# A two-helix minibinder against ribosome-binding factor A

A tryptophan on a short stretch of strand marks this site on ribosome-binding factor A from Polyangiaceae. Beside it lie two short helical stretches and a loop bearing an arginine.

Target: MGKDRSRSRAGARSGVDADSLFGGTAARKAQRKERQLCRQVQEAVSDALAALRDDVLQDVWVMDVEPAPDASRLAVIVRGGPSSPPDEVVARLERVAGYVRSEVAAAITRKRAPTLTFQVLPPEVAP

Starting binder: NIILIILQILFFIASIIHKILLKMLNDFDKHHHHHSKEVKKLEREKKEFGRIKHKLRNKIAELEAQ

Co-folded model of the target and the binder:
Amino acid sequence: MGKDRSRSRAGARSGVDADSLFGGTAARKAQRKERQLCRQVQEAVSDALAALRDDVLQDVWVMDVEPAPDASRLAVIVRGGPSSPPDEVVARLERVAGYVRSEVAAAITRKRAPTLTFQVLPPEVAP
Amino acid sequence: NIILIILQILFFIASIIHKILLKMLNDFDKHHHHHSKEVKKLEREKKEFGRIKHKLRNKIAELEAQ
Repeated sequence: MGKDRSRSRAGARSGVDADSLFGGTAARKAQRKERQLCRQVQEAVSDALAALRDDVLQDVWVMDVEPAPDASRLAVIVRGGPSSPPDEVVARLERVAGYVRSEVAAAITRKRAPTLTFQVLPPEVAP
Repeated sequence: NIILIILQILFFIASIIHKILLKMLNDFDKHHHHHSKEVKKLEREKKEFGRIKHKLRNKIAELEAQ
């Protein structure tokens, strides 16, 4: 309905060229909102893990949240504490993944909560 | 460098408090000596110190990347 409002100028253009010219501005706005979402998800995941009564997971650092590939599917990049093997972190995250996803959904205002995948980095070795 | 050292000290203190609160909550569960009000207070404090710890860790990483 809104896209048909300009039928008074029924040219061959469907608005594609004008949309392309303004696509850079709309893309920048969408990118800002996507970064905001990623920060909100990062905070929500961090809060959920910090509240758990799990000594391994409460030491997990949520380093970043990235689109993978877009705002509907986010990669949550984490690192466990210095004494936590990555496979143990993976196993414990798998057991609480539903809880974490539910806490994220409650913390954000979107009608569709993004799908979360977890990427556990190996522990950082001191130089 | 002084700011980084201070943040690292604060992070360790917050981490220690966060771990102590976990232990206190686990001890209450183990003994089934539950006052709902005390447990809720400890859970709130644990969440708050967890938030402080994570914010400090993020700030430390930010400064280390500079």

Every structure and binding effect described here is computed, not measured. Each variant makes one change to the reference, the best binder up to that point.

## Along the binder's second helix

Is the R57K variant predicted to gain or lose affinity? It loses affinity. Like arginine, lysine rests against the target's Trp61, and it adds a salt bridge to the target's Glu124. However, binder Glu64 now sits near that same glutamate. Repulsion, or the loss of arginine's flat guanidinium beside the ring, may outweigh the new bridge.

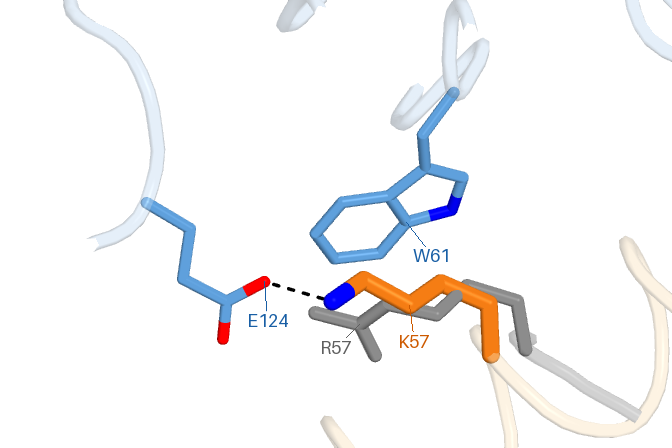
R57K beside the target's Trp61 and Glu124, with the old side chain gray, the new one orange and target residues blue. Dashes in these pictures mark polar contacts in a single prediction; the text counts only contacts that most of the models share.

Does predicted binding drop with K46Y? No, it climbs, and this variant becomes the reference. Lysine hydrogen-bonds to the target's Gln58 and the backbone of Ala50, Ala51 and Leu52. Tyrosine keeps only the Leu52 bond but packs against Ala51 and Leu52, while binder Lys47 gains contact with Ala51. A broad ring probably suits this small nonpolar patch.

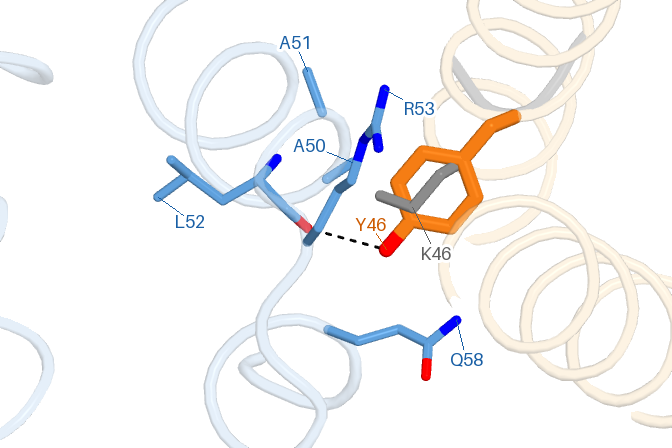
K46Y with the target's Ala50, Ala51, Leu52, Arg53 and Gln58.

Would K47Q tighten or loosen the modelled grip? Neither, likely, so Lys47 stays. Both side chains lie against the target's Ala51, a contact that needs no charge.

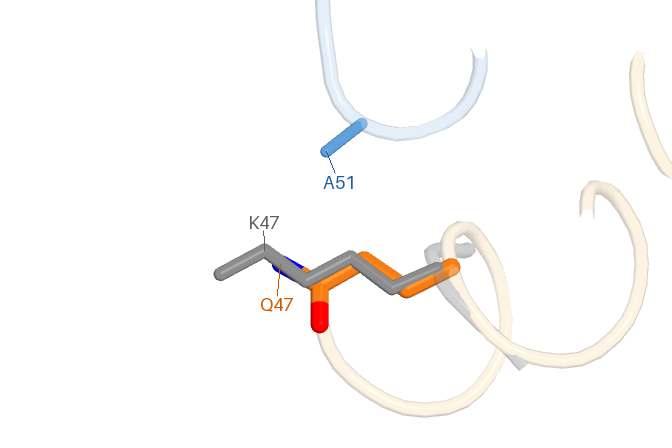
K47Q next to the target's Ala51.

## Facing the target's Gln58 and Asp59

Imagine the reference with K19P: how would its computed affinity compare? It would be far lower. Proline trades a salt bridge with the target's Asp59 for contact with Gln58. Binder Tyr46 and His54 gain hydrogen bonds to that glutamine, but His18 loses its own and Leu22 loses its packing there. Lacking a backbone NH, proline probably distorts the first helix.

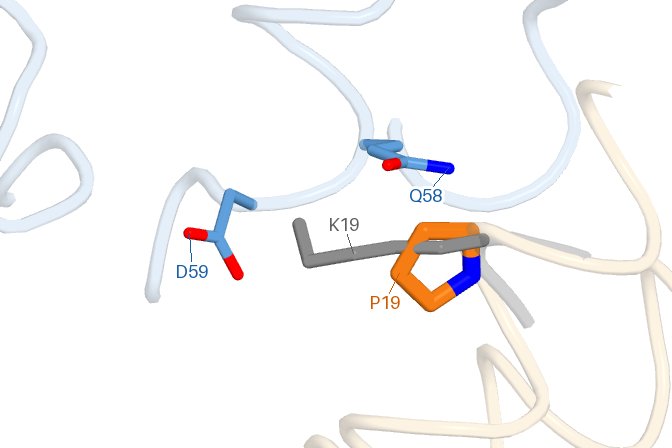
K19P with the target's Gln58 and Asp59.

Does K53H gain or lose predicted affinity? It loses some. Lysine reaches both the backbone of the target's Gln58 and the carboxylate of Asp59. Histidine, shorter and mostly neutral, only grazes Gln58.

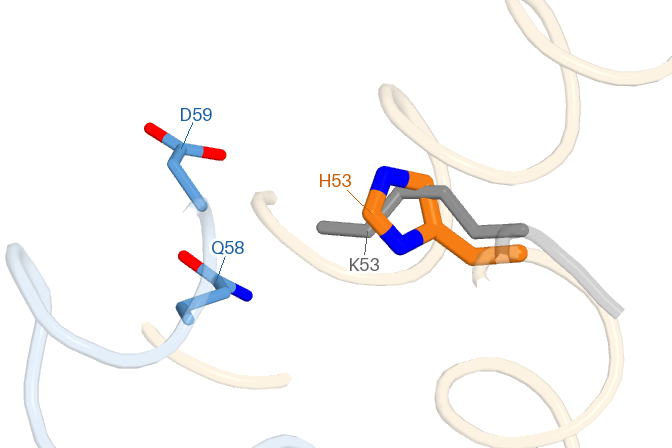
K53H near the target's Gln58 and Asp59.

Does modelled binding drop with K53F? Yes, it drops. Phenylalanine lies against the target's Asp59 but can supply neither of lysine's polar interactions. A new hydrogen bond from binder His54 to the backbone of the target's Ser46 apparently cannot compensate, and Lys53 stays.

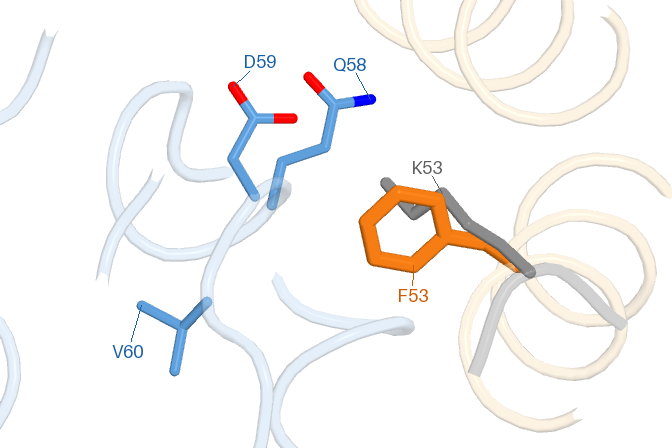
K53F with the target's Gln58, Asp59 and Val60.

## Along the binder's first helix

Would D29S tighten or loosen the predicted grip? Probably neither, and the reference stands. The salt bridge to the target's Arg53 becomes a hydrogen bond, which seems to be enough here.

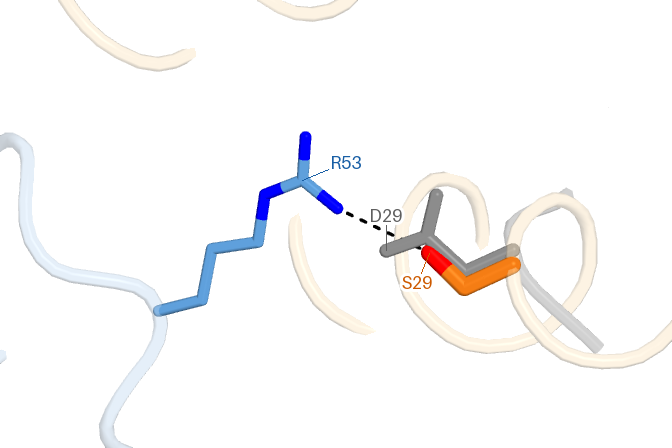
D29S beside the target's Arg53.

How would expected affinity compare in a version carrying H18W? It would be far lower. Histidine hydrogen-bonds to the backbone of the target's Ala50, and both bonds to and packs against Gln58. With tryptophan, the binder has no reliable placement. The double ring may be too bulky, or may point its donor the wrong way.

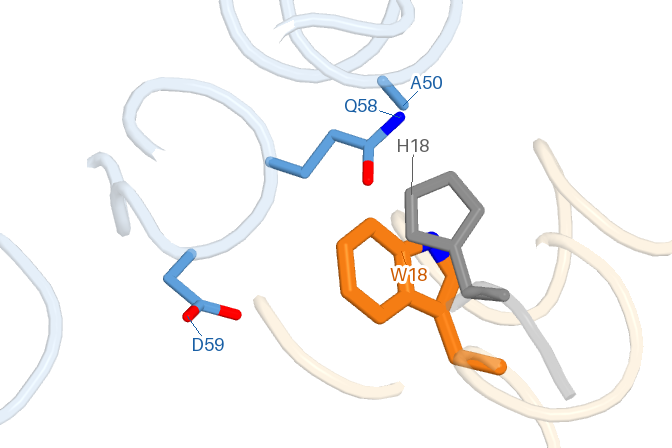
H18W with the target's Ala50, Gln58 and Asp59.

Is H18Y predicted to gain or lose affinity? It gains, and becomes the reference. Tyrosine gives up one hydrogen bond to the target's Gln58, but keeps the backbone-mediated one and the bond to Ala50, and now packs against both residues. Binder Tyr46 also gains contact with the target's Arg53, and binder Lys47 with Ala50. A single ring with a hydroxyl tip appears to fit this space well.

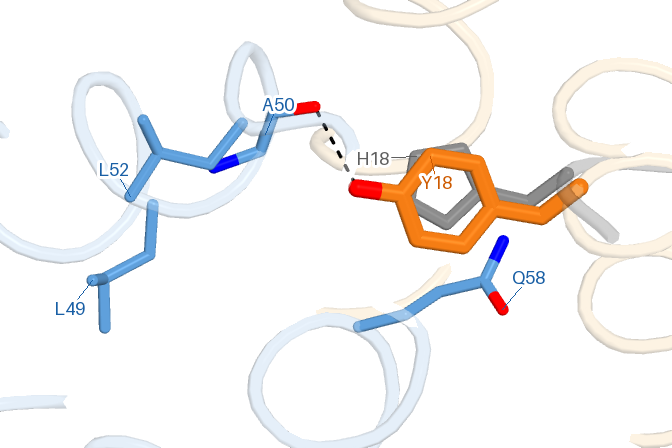
H18Y among the target's Leu49, Ala50, Leu52 and Gln58.

## Across the target's strand, helices and loops

Does computed binding drop with N58H? Yes, it drops. Asparagine hydrogen-bonds to the target's Trp61, whereas histidine bonds to the target's Gln42. Although binder Arg57 gains a salt bridge to the target's Glu124, the tryptophan bond seems the more valuable.

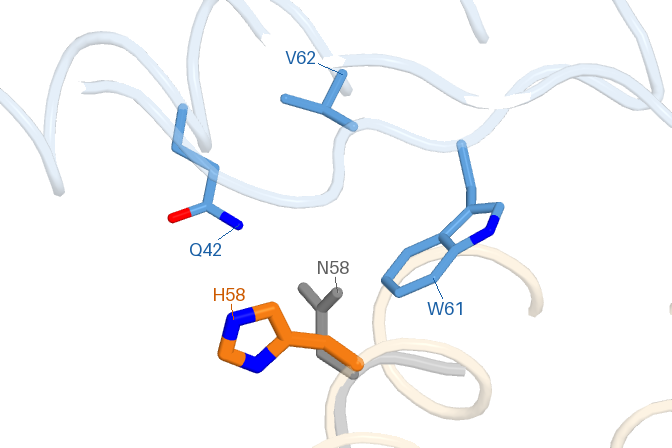
N58H with the target's Gln42, Trp61 and Val62.

Would K47V tighten or loosen the modelled grip? Most likely neither, so lysine remains. It now touches the target's Asp47, Ala50 and Ala51, while valine reaches only Ala51, and binder Glu43 stops packing against the target's Arg53. As with glutamine, those extra contacts look dispensable.

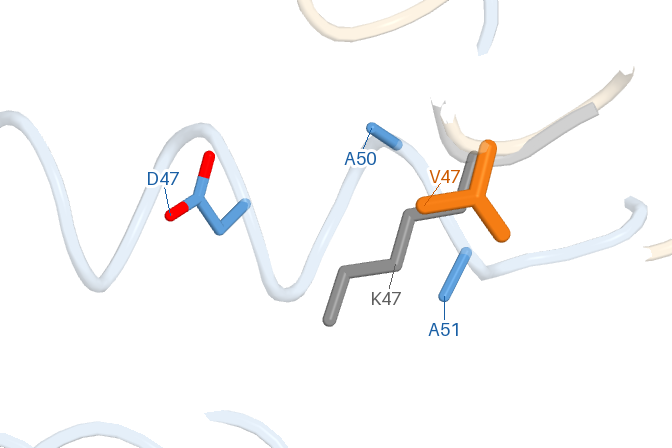
K47V near the target's Asp47, Ala50 and Ala51.

Suppose the binder differs only by L22Y: how does predicted affinity compare? It is lower. Leucine nestles against the target's Arg53, Asp55 and Gln58, and tyrosine exchanges Gln58 for Asp54. Binder Lys55 gains a salt bridge to the target's Glu43, but binder Tyr18 loses its backbone bond to Gln58, and binder Glu43 and Lys47 lose some packing. The larger ring may nudge its neighbors out of place.

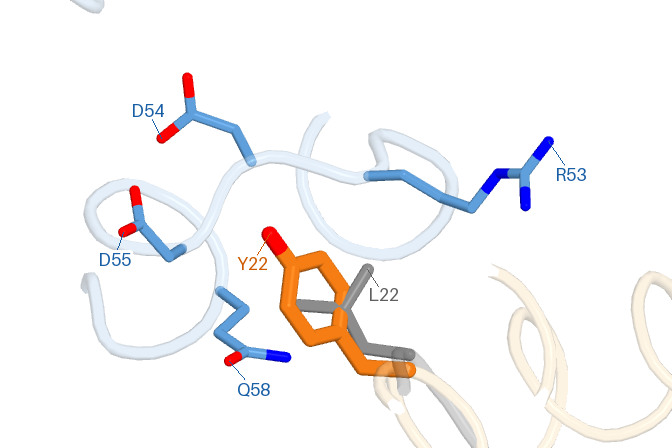
L22Y with the target's Arg53, Asp54, Asp55 and Gln58.

Does E64K gain or lose computed affinity? It loses a great deal. Binder Glu64 has no consistent contact with the target, yet with lysine the model cannot place the binder with confidence. The contacts do not explain this.

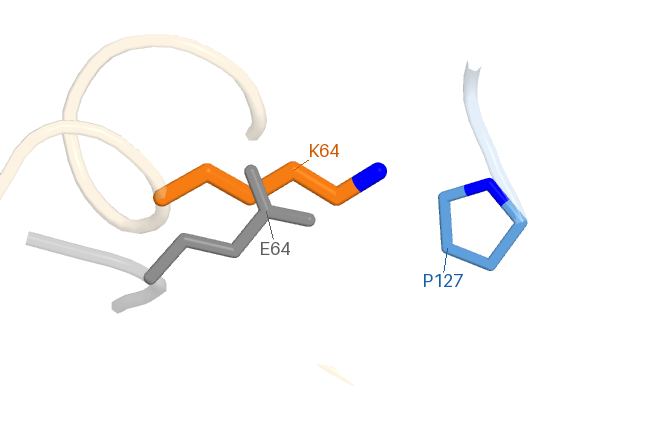
E64K and the target's Pro127.

Does predicted binding drop with H54I? Yes, steeply. Histidine packs against the target's Ser46 and Trp61 and hydrogen-bonds to the backbone of Val60. The isoleucine variant finds no dependable binding position. A branched, nonpolar side chain may sit badly against that polar backbone.

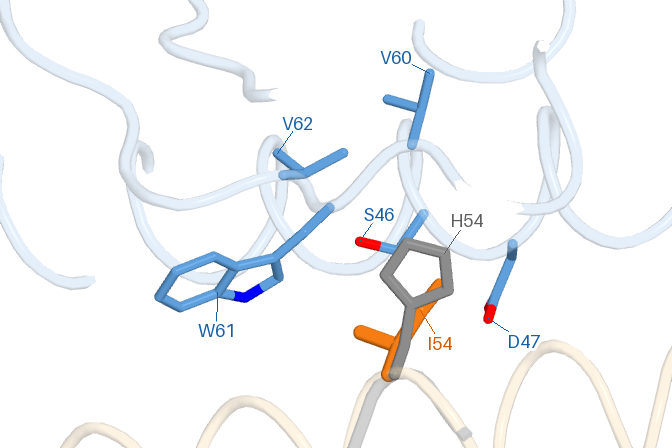
H54I, laid onto the earlier design's pose, with the target's Ser46, Asp47, Val60, Trp61 and Val62.

Would Y46Q tighten or loosen the expected grip? It would loosen it greatly. Tyrosine covers the target's Ala51, Leu52 and Arg53 and bonds to the Leu52 backbone; with glutamine, the docking becomes uncertain. Glutamine can hydrogen-bond, but it has neither tyrosine's ring nor the earlier lysine's reach and charge, which may be why it fares poorly.

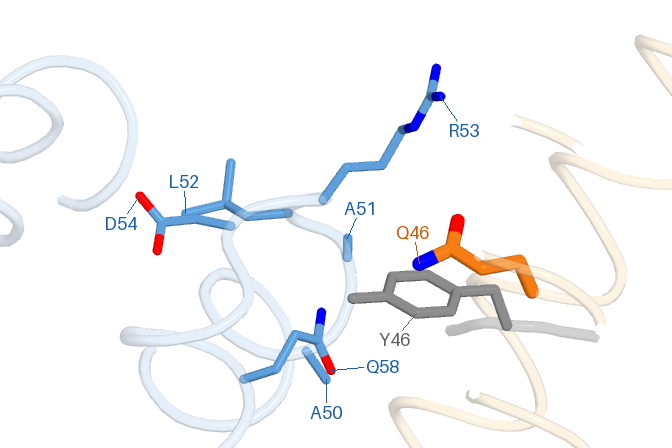
Y46Q with the target's Ala50 through Asp54 and Gln58.

Picture the reference with H54N: how would modelled affinity compare? It would be higher, making this the new reference. Histidine's packing and hydrogen bond give way to light contact with the target's Ser46, Ala50 and Val60. Binder Tyr46 also loses contact with the target's Arg53, and binder Lys53 its bridge to Asp59. These losses do not account for the gain. Given the isoleucine result, a small polar side chain may simply be easier to accommodate.

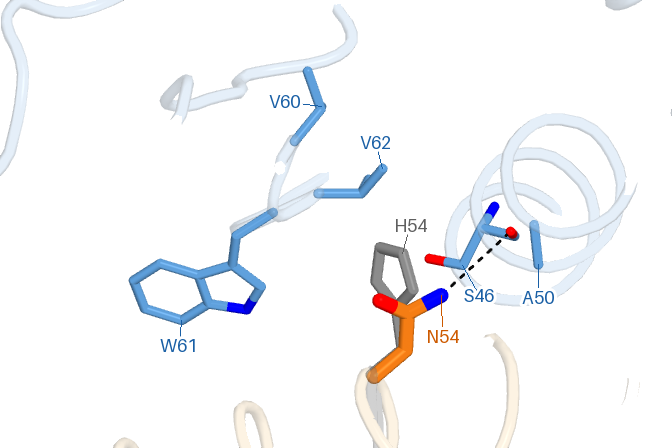
H54N with the target's Ser46, Ala50, Val60, Trp61 and Val62.

Is K53V predicted to gain or lose affinity? It loses heavily. Lysine still bonds to the backbone of the target's Gln58, while valine makes no lasting contact. The binder shifts, and its Tyr18 and Tyr46 lose their contacts with the target's Ala50 and Ala51, respectively. Together with the histidine and phenylalanine variants, this suggests that lysine's long reach to the backbone helps position the binder.

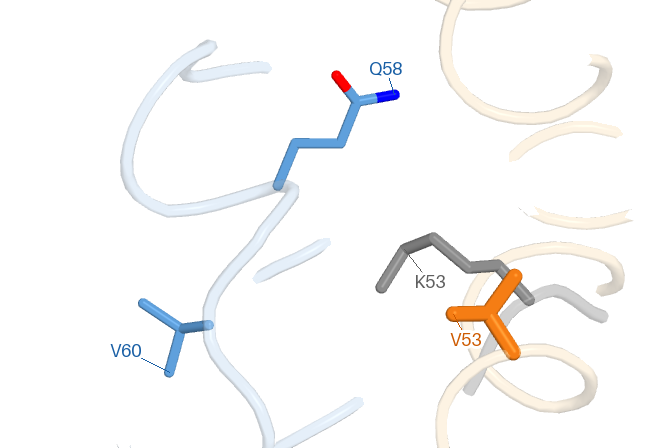
K53V near the target's Gln58 and Val60.

Does computed binding drop with Y46I? Yes, sharply. Tyrosine packs against the target's Ala51 and Leu52 and bonds to the Leu52 backbone, whereas the isoleucine variant has no trustworthy pose. Nonpolar bulk alone seems insufficient: both tyrosine and lysine carry a hydrogen-bond donor on a long side chain.

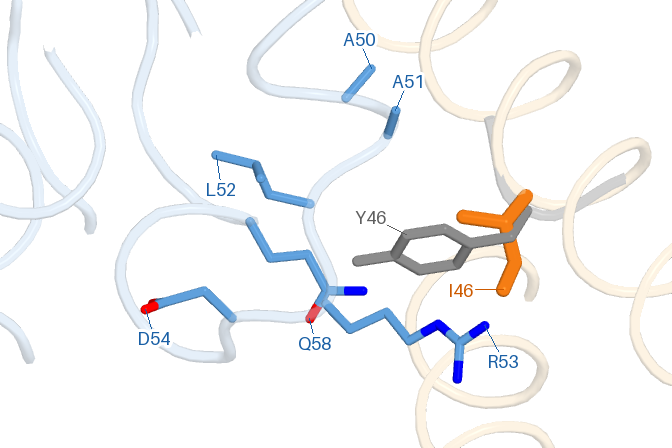
Y46I, laid onto the earlier design's pose, with the target's Ala50 through Asp54 and Gln58.

## What the predictions favor

The best design carries H18Y/K46Y/H54N. It is predicted to bind far better than the starting binder, with a confidently modelled interface.

Final binder: NIILIILQILFFIASIIYKILLKMLNDFDKHHHHHSKEVKKLEREYKEFGRIKNKLRNKIAELEAQ

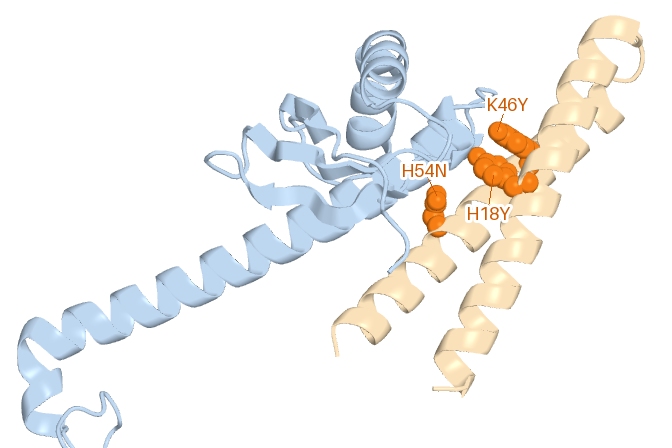
The final complex, with the target pale blue, the binder pale orange and the changed side chains as orange spheres.

The predictions favor tyrosines at binder positions 18 and 46, each combining packing with a hydrogen bond to the target's backbone, at Ala50 and Leu52 respectively. They favor binder Lys53 reaching the backbone of the target's Gln58, Leu22 against the target's arginine loop, and Lys19 paired with the target's Asp59. At the target's Trp61, they prefer binder Arg57 for packing and Asn58 for hydrogen bonding, with a small polar residue nearby at binder position 54.

Binder position 47 tolerates glutamine or valine, and position 29 tolerates serine. The models most strongly disfavor tryptophan at binder position 18, proline at 19, glutamine or isoleucine at 46, valine at 53, isoleucine at 54 and, for reasons unclear, lysine at 64.